# Mutating a minibinder against a bacterial DUF86 domain-containing protein

The target was a bacterial DUF86 domain-containing protein.

Target sequence: MDTDNTTIHDLLFTLYERTSQTFTKEELEWFAGAIEQAEIVATSLQGAISNAAFLIEQESMLSVKHHMPDLLWSTMHQLDAIRGLLHVGGSAAYRLRHPEKFEKKESKPTADIEQLRKQV

Starting binder sequence: MSKRERLEELFEEFMEGGNPRSLGRQADIIDEVDDLIEEVFGDDEEEAEEHRESFEHMLRNNARYAEKVLEFADDEEDLEAAEEFLERLRRRR

Backbone model:
Amino acid sequence: MDTDNTTIHDLLFTLYERTSQTFTKEELEWFAGAIEQAEIVATSLQGAISNAAFLIEQESMLSVKHHMPDLLWSTMHQLDAIRGLLHVGGSAAYRLRHPEKFEKKESKPTADIEQLRKQV
Amino acid sequence: MSKRERLEELFEEFMEGGNPRSLGRQADIIDEVDDLIEEVFGDDEEEAEEHRESFEHMLRNNARYAEKVLEFADDEEDLEAAEEFLERLRRRR
């Protein structure tokens, strides 16, 4: 993992990947909802970019051009968040559609837990 | 602060993205923006019309965002802000 350039996408995916093995169906449904949240953010971002482009072309309120570097950095961060939401939400949605690929091995948690406690 | 500087400040508020609570603030200031465009540019109808078109463009984009918030958000405060914004737009016209 490259810690020098950790992004919102990387943080979200790492946290999801480390915790998702134990998620219930209800938790997976909640995380699949991240796809809808990504659509909300993308709609806002599209509007913000469209607004800025329109104002620059019309030369209306030209003072807004002074905020272009901030807009560009904000756009980059929002796109990174959108990528994270889609990655996590897409992974959860895929798992909901293919439960047989993920039902493996946790089927014996009670037995494994009891055996582990006896070793302590 | 001059009226022109105030109008420019308010235009920047409508350019914000990614925060549904901005919609509630925007609903509160729509009338002030309409008034300021007339006060600042009323002597030049062509320029006033250009700024009205810019404002209408931002309002349409933010209405699309508010509609997505209503469709997909689950926070009551976010939903209230989006509803307030869309209701204010309906009354404006």

All structures and outcomes described here were predicted by a model, and none was measured experimentally.

## 1. K68N and A73N

The starting binder served as the first working design. Its K68, in helix 3, lay against target E39, I40 and T43 and formed a salt bridge with E39, while A73, in the following loop, grazed target Q37 and I40. According to the prediction, K68N and A73N probably left the binder holding the target less tightly, and they were dropped. The complex could not be modelled with confidence. Asparagine is shorter than lysine and uncharged, so it may have served the acidic E39 poorly, although A73N could also have contributed.

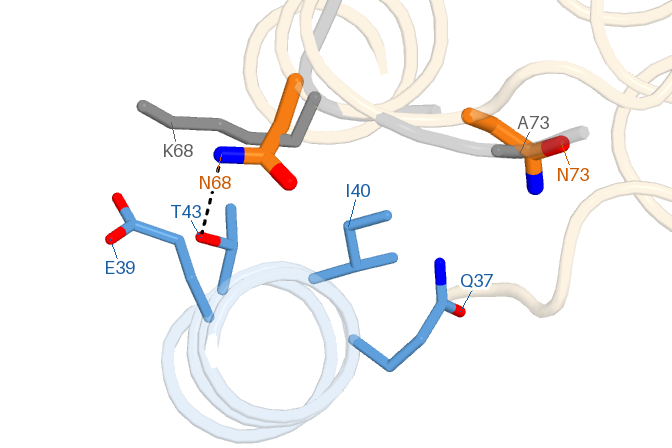
K68N and A73N beside target Q37, E39, I40 and T43, with old side chains in gray, new ones in orange and target residues in blue. Throughout, dashed lines are the polar contacts of just the one model drawn; the discussion ignores those that don't recur across predictions.

## 2. E12Y and N61L

Binder E12, in helix 1, hydrogen-bonded to target H67. Binder N61, in helix 3, sat against target G47 and hydrogen-bonded to S50 and N51. The predicted effect of E12Y and N61L was unfavorable for binding, and neither was kept. No reliable placement emerged. Leucine cannot reproduce the hydrogen bonds of an asparagine side chain, a plausible cost that could not be separated from that of the bulky tyrosine.

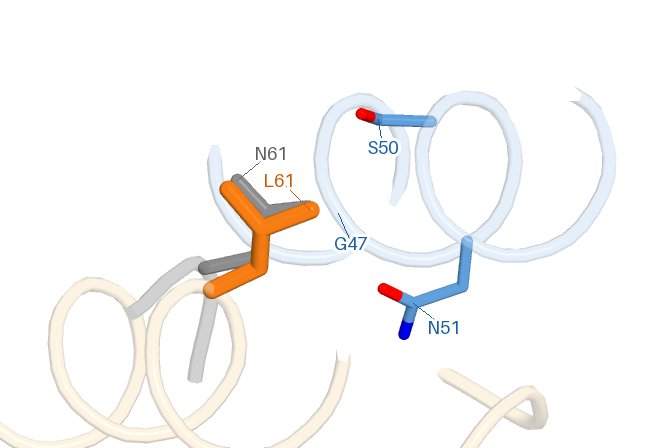
N61L near target G47, S50 and N51.

## 3. E8L and R64V

Binder E8, in helix 1, rested against target M61, and binder R64, in helix 3, only brushed target T43. With E8L and R64V, computed binding was weakened relative to the working design, which stood. The new arrangement was uncertain, and the original contacts offered little explanation. Valine's poor fit to helices was one possibility.

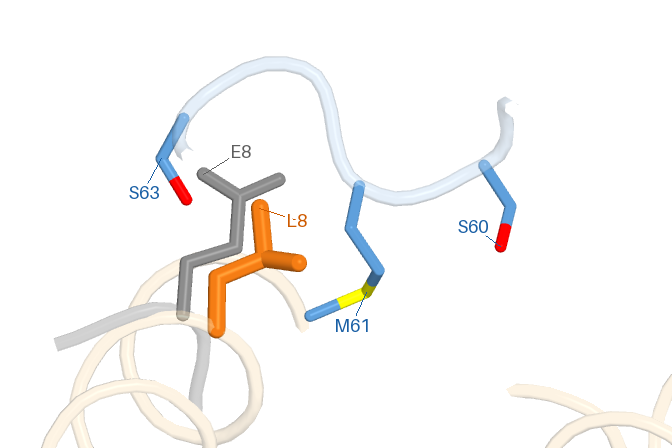
E8L near target S60, M61 and S63.

## 4. G18P and N61Y

Binder G18, in the loop after helix 1, made a backbone hydrogen bond to target S44, and binder N61 bonded to target S50 and N51. Grafting G18P and N61Y onto the working design was predicted to loosen its grip, so both were discarded. The model found no convincing binding mode. Proline restricts the backbone and lacks an amide hydrogen, while tyrosine may have been too large for the close approach to target G47.

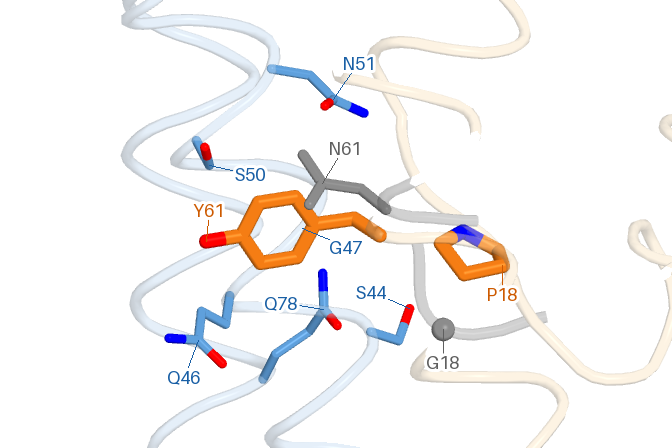
N61Y and G18P with target S44, G47, S50 and N51.

## 5. E8N and S54L

Binder E8 contacted target M61, and binder S54, in helix 3, contacted target F54. In the model, E8N and S54L left the binder attached about as tightly as before, and they were not adopted. Binder L54 reached target L55 as well as F54, while N8 just skimmed target L62. Binder H51 gained contact with target L62, and binder N61 bonded to the backbone of target G47, but binder L7, F41 and H51 all lost target M61. These gains and losses may have cancelled.

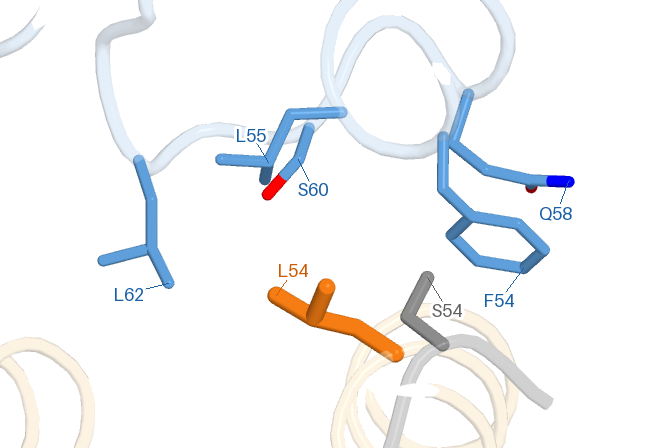
S54L near target F54, L55, Q58 and L62.

## 6. E8K and M58L

Binder E8 lay beside target M61, and binder M58, in helix 3, beside target N51. The computed effect of E8K and M58L was roughly neutral for binding, and the working design was retained. Binder K8 leaned on target L62, and L58 preserved the contact with target N51. The tolerated charge reversal suggested that position 8 did not need an acid, and leucine appeared to be an adequate nonpolar substitute for methionine.

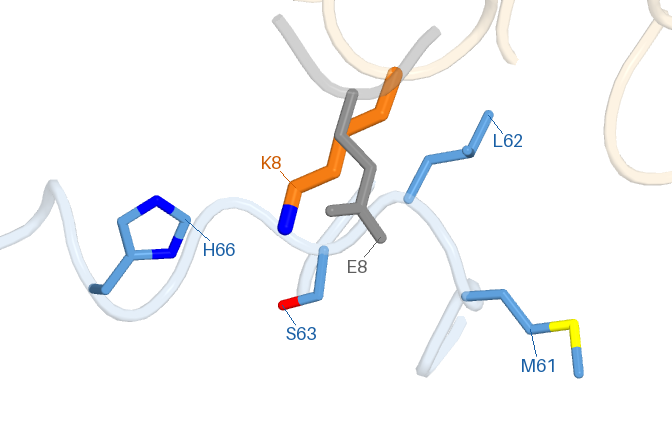
E8K near target M61, L62 and S63.

## 7. H51F and K68R

Binder H51, in helix 3, hydrogen-bonded to target S60 and touched M61, while binder K68 paired with target E39. With H51F and K68R, predicted binding was essentially unchanged, and neither was carried forward. Binder F51 lay against target S60 and M61 without the hydrogen bond, and binder L7 and F41 lost target M61. Binder R68 still covered target E39, I40 and T43 but made no salt bridge. Its length, and perhaps its charge, may therefore have mattered more than that particular pairing.

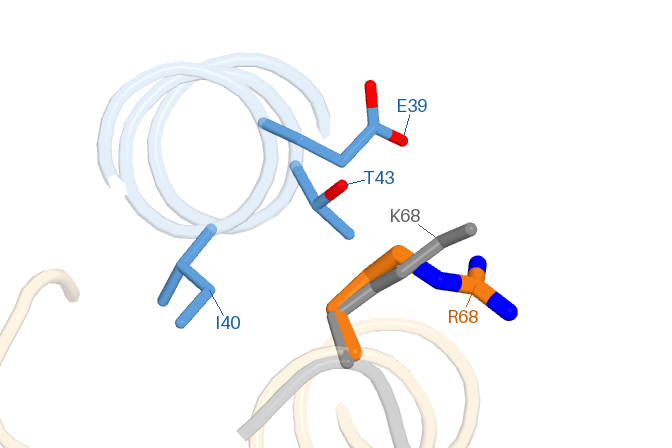
K68R beside target E39, I40 and T43.

## 8. E8A and Y65F

Binder E8 bordered target M61, and binder Y65, in helix 3, lay across target I40 and S44. Introducing E8A and Y65F was predicted to loosen the binder's hold, and the pair was rejected. The binder could not be positioned reliably. Phenylalanine lacks only the tyrosine hydroxyl, which might suit the polar surroundings of target S44, but no hydrogen bond had been seen there and E8A could equally have been responsible.

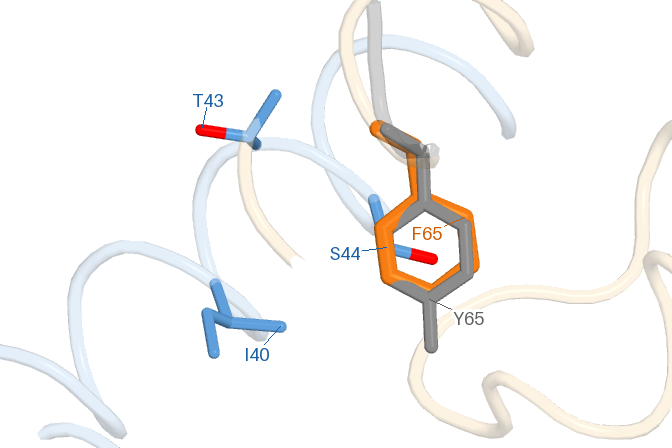
Y65F near target I40, T43 and S44.

## 9. E12L and H57F

Binder E12 hydrogen-bonded to target H67. Binder H57, in helix 3, bonded to target S50 and lay against N51 and F54. By prediction, E12L and H57F left the binder holding the target far more tightly, and this variant became the working design.

Binder L12 nestled against target V64 and H67, and F57 covered target S50, N51 and F54. Binder F14 and M15 gained backbone hydrogen bonds to target N51, and M15 also came to rest against it. Binder H51 lost target M61, and binder K68 lost target I40. Nonpolar contact with target V64 and a better seating of helix 1 may explain the gain, though neither mutation was tested alone.

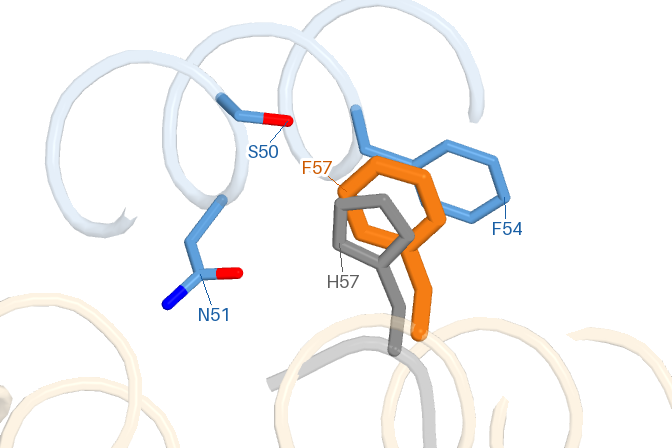
H57F beside target S50, N51 and F54.

## 10. F11V and Y65R

In the new working design, binder F11 in helix 1 lay against target L55 and M61, and binder Y65 against target I40, T43 and S44. The predicted effect of F11V and Y65R was strongly unfavorable, and both were dropped. No dependable complex was obtained. Each mutation removed an aromatic ring: valine probably could not span the nonpolar patch, and charged arginine may have suited target I40 poorly.

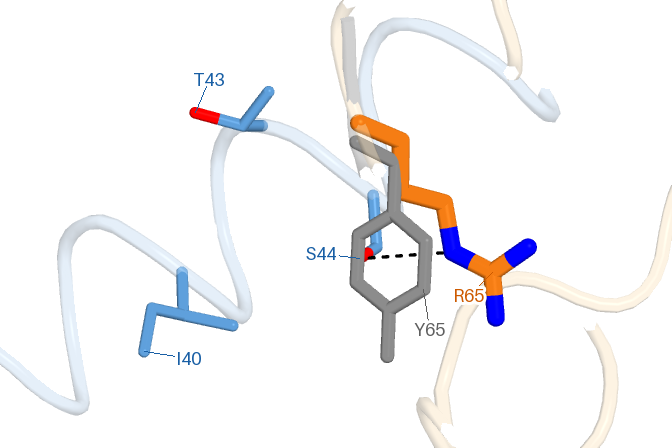
Y65R near target I40, T43 and S44.

## 11. M58A and Y65F

Binder M58 touched target N51 and L55, and binder Y65 spanned target I40, T43 and S44. With M58A and Y65F, computed binding was greatly weakened, so the working design stood. The binder shifted on the target, with A58 losing target L55 and F65 losing target T43. The hydrogen bonds from the binder M15 backbone to target N51 and from binder N61 to target S50 also disappeared. Trimming these side chains may thus have unseated their polar neighbors.

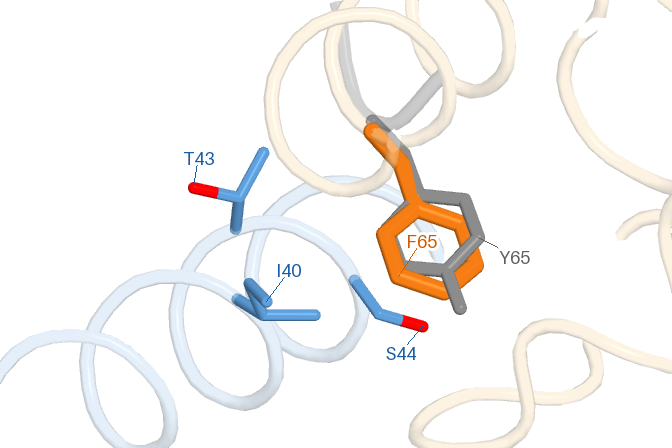
Y65F with target I40, T43 and S44.

## 12. E53R and F57M

Binder E53, in helix 3, made marginal contact with target F54 and Q58, while binder F57 covered target S50, N51 and F54. Grafting E53R and F57M onto the working design was predicted to loosen its grip, and they were not kept. Both new residues lay against target F54, but M57 no longer reached target S50 or N51. Binder M15 exchanged target V64 for target M68, binder Y65 lost target T43, and binder K68 regained target I40. A flexible methionine may have covered this surface less well than a ring.

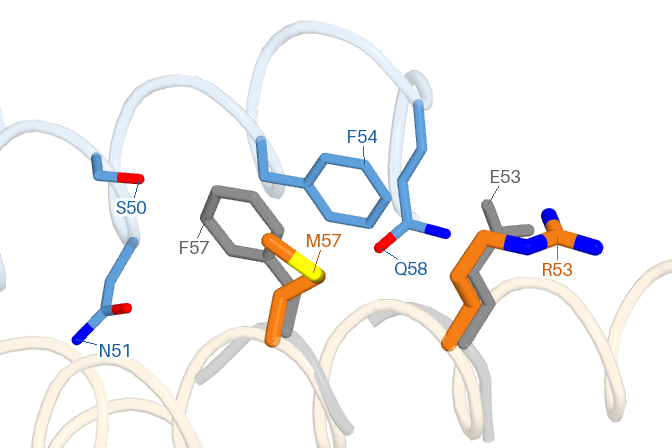
F57M and E53R near target S50, N51, F54 and Q58.

## 13. L12Q and F72L

Binder L12 contacted target V64 and H67. Binder F72, at the end of helix 3, lay against target E36, E39 and I40 and made a backbone hydrogen bond with Q37. L12Q and F72L probably left predicted binding about as tight, and the working design was retained. Binder Q12 lost target V64 but hydrogen-bonded to H67, possibly in compensation. Binder L72 preserved the packing without the bond to target Q37, and binder K68 regained target I40. An aromatic ring seemed dispensable at position 72.

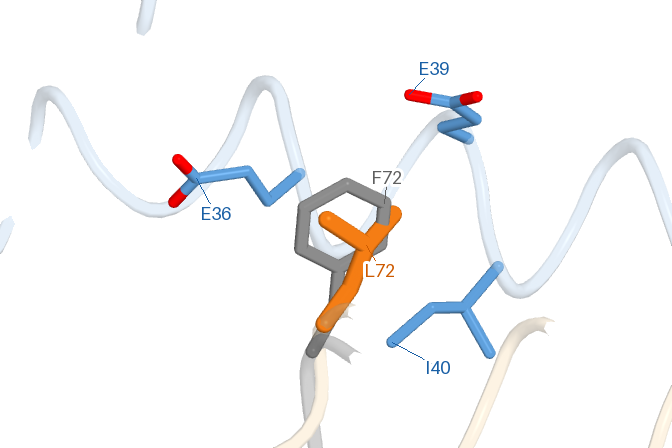
F72L beside target E36, E39 and I40.

## 14. F14D and V69A

Binder F14, in helix 1, made a backbone hydrogen bond to target N51, and binder V69, in helix 3, lightly touched target I40. The computed effect of F14D and V69A was strongly unfavorable, and the pair was discarded. The bound arrangement could not be established. A backbone bond does not require phenylalanine, so these contacts did not explain the loss; the smaller side chains may instead have disturbed the binder's own fold.

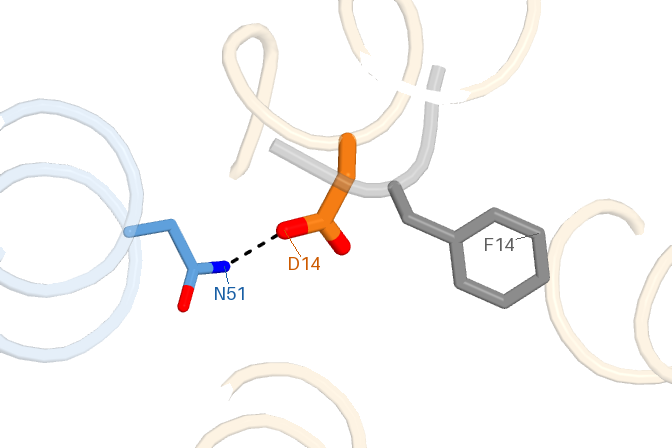
F14D near target N51.

## 15. L12H and N61Y

Binder L12 rested on target V64 and H67, and binder N61 sat over target G47, bonding to S50 and N51. With L12H and N61Y, predicted binding was much weaker than for the working design, which was kept. The model gave no trustworthy placement. Every variant that replaced binder N61 had fared poorly, suggesting a need for a compact polar residue there, although each carried a second mutation.

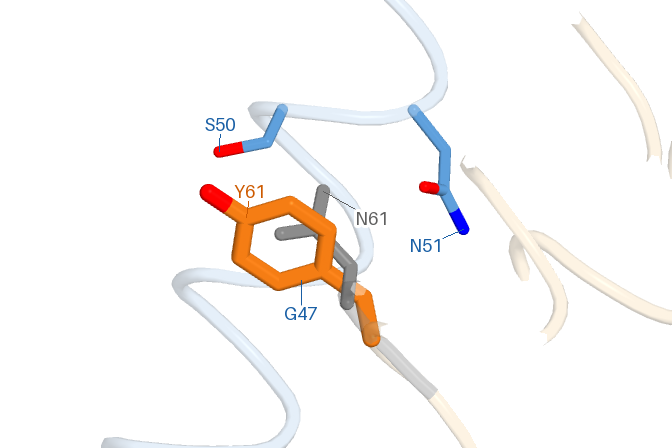
N61Y near target G47, S50 and N51.

## 16. M58H and F72H

Binder M58 lay against target N51 and L55, and binder F72 against target E36, E39 and I40. Adding M58H and F72H was predicted to loosen the grip greatly, and neither was adopted. The structure of the complex remained uncertain. Both positions had accepted leucine, so the polar histidine may have been a poor partner for target L55, I40 or both.

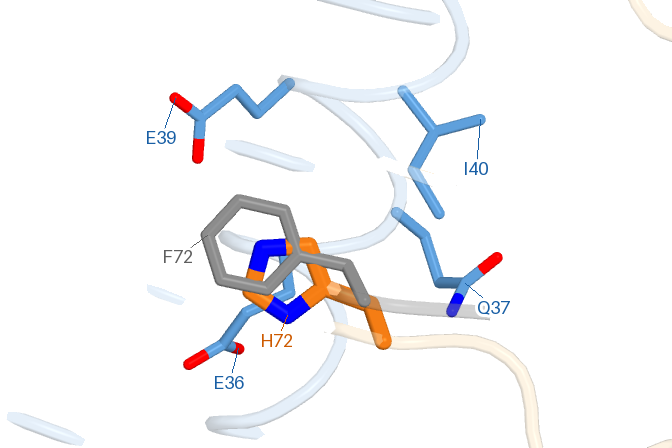
F72H with target E36, Q37, E39 and I40.

## 17. E8F and F72V

Binder E8 touched target M61, while binder F72 covered target E36, E39 and I40 and bonded through the backbone to Q37. In the prediction, E8F and F72V left the binder holding far less tightly, and they were rejected. Binder F8 met target L62 and binder H51 regained target M61, but V72 retained only target I40. Valine was probably too short to reach as leucine had. E8F may have shared the blame, since every nonpolar replacement at position 8 had appeared in a poorer variant.

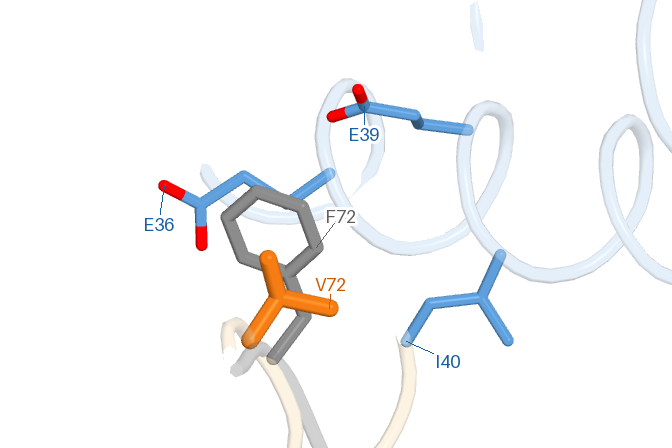
F72V beside target E36, E39 and I40.

## 18. L12M and F41A

Binder L12 contacted target V64 and H67, and binder F41, in helix 2, now only grazed target M61. The predicted effect of L12M and F41A was about neutral, and the working design stood. Binder M12 kept the same partners as leucine, whereas A41 made no persistent target contact. Methionine apparently supplied a similar nonpolar surface, and F41 seemed peripheral to the interface.

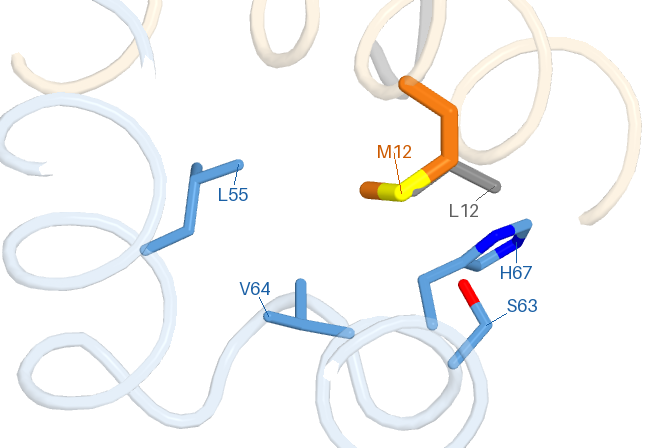
L12M near target L55, S63, V64 and H67.

## 19. E50K and F57H

Binder E50, in helix 3, made faint contact with target Q58 and S60, and binder F57 covered target S50, N51 and F54. With E50K and F57H, computed binding improved relative to the working design, and both were carried forward.

Binder K50 hydrogen-bonded to the backbone of target Q58, as a long side chain ending in a donor can. The restored H57 bonded to the side chain and backbone of target S50 while keeping its ring against target F54. Binder E53 gained a hydrogen bond to target Q58, and binder Y65 lost target T43. The added polar contacts plausibly accounted for the gain, which could not be assigned to either mutation alone.

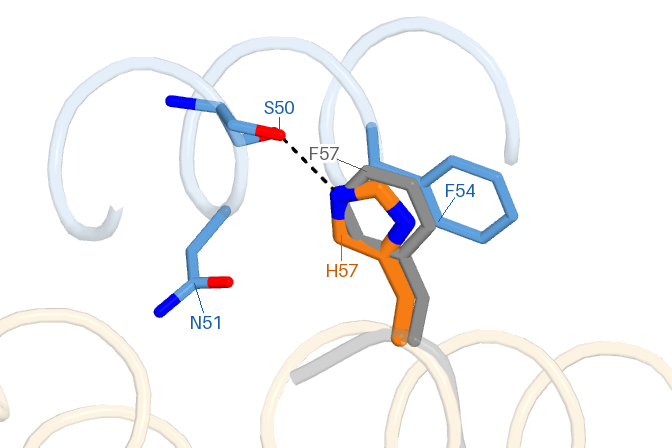
F57H beside target S50, N51 and F54.

## The final design and what the predictions favored

The variant from trial 19 was the best overall, with a confidently modelled interface and far better predicted binding than the starting binder. Because position 57 had returned to histidine, it differed from the start only by E12L and E50K.

Final binder sequence: MSKRERLEELFLEFMEGGNPRSLGRQADIIDEVDDLIEEVFGDDEEEAEKHRESFEHMLRNNARYAEKVLEFADDEEDLEAAEEFLERLRRRR

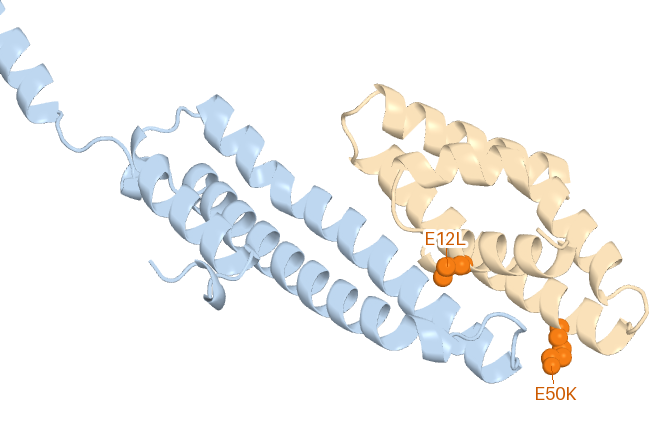
The final complex, with the target in pale blue, the binder in pale orange and the side chains that differ from the start as orange spheres.

Since mutations came in pairs, preferences at single positions remained inferences. At the center of the site, the predictions favored hydrogen bonding to target S50 and N51, supplied by a compact asparagine at binder position 61, a histidine at 57 and the backbone of 14 and 15. A ring at 57 suited target F54, and a lysine at 50 could reach the backbone of target Q58.

Around this center, the predictions favored substantial nonpolar side chains. Binder F11 and M15 covered the patch formed by target L55, M61, L62 and V64, with methionine or leucine at binder position 58 beside target N51. Leucine, methionine or glutamine at binder position 12 suited target H67. At the other end, target E39 and I40 were best served by tyrosine at binder position 65, a long basic residue at 68 and phenylalanine or leucine at 72.

The predictions argued against replacing binder N61, Y65 or the loop residue G18, shrinking F11 or F14, shortening K68, and placing small residues or histidine at 58 or 72. They also favored keeping binder position 8 polar, even beside the target's nonpolar M61 and L62.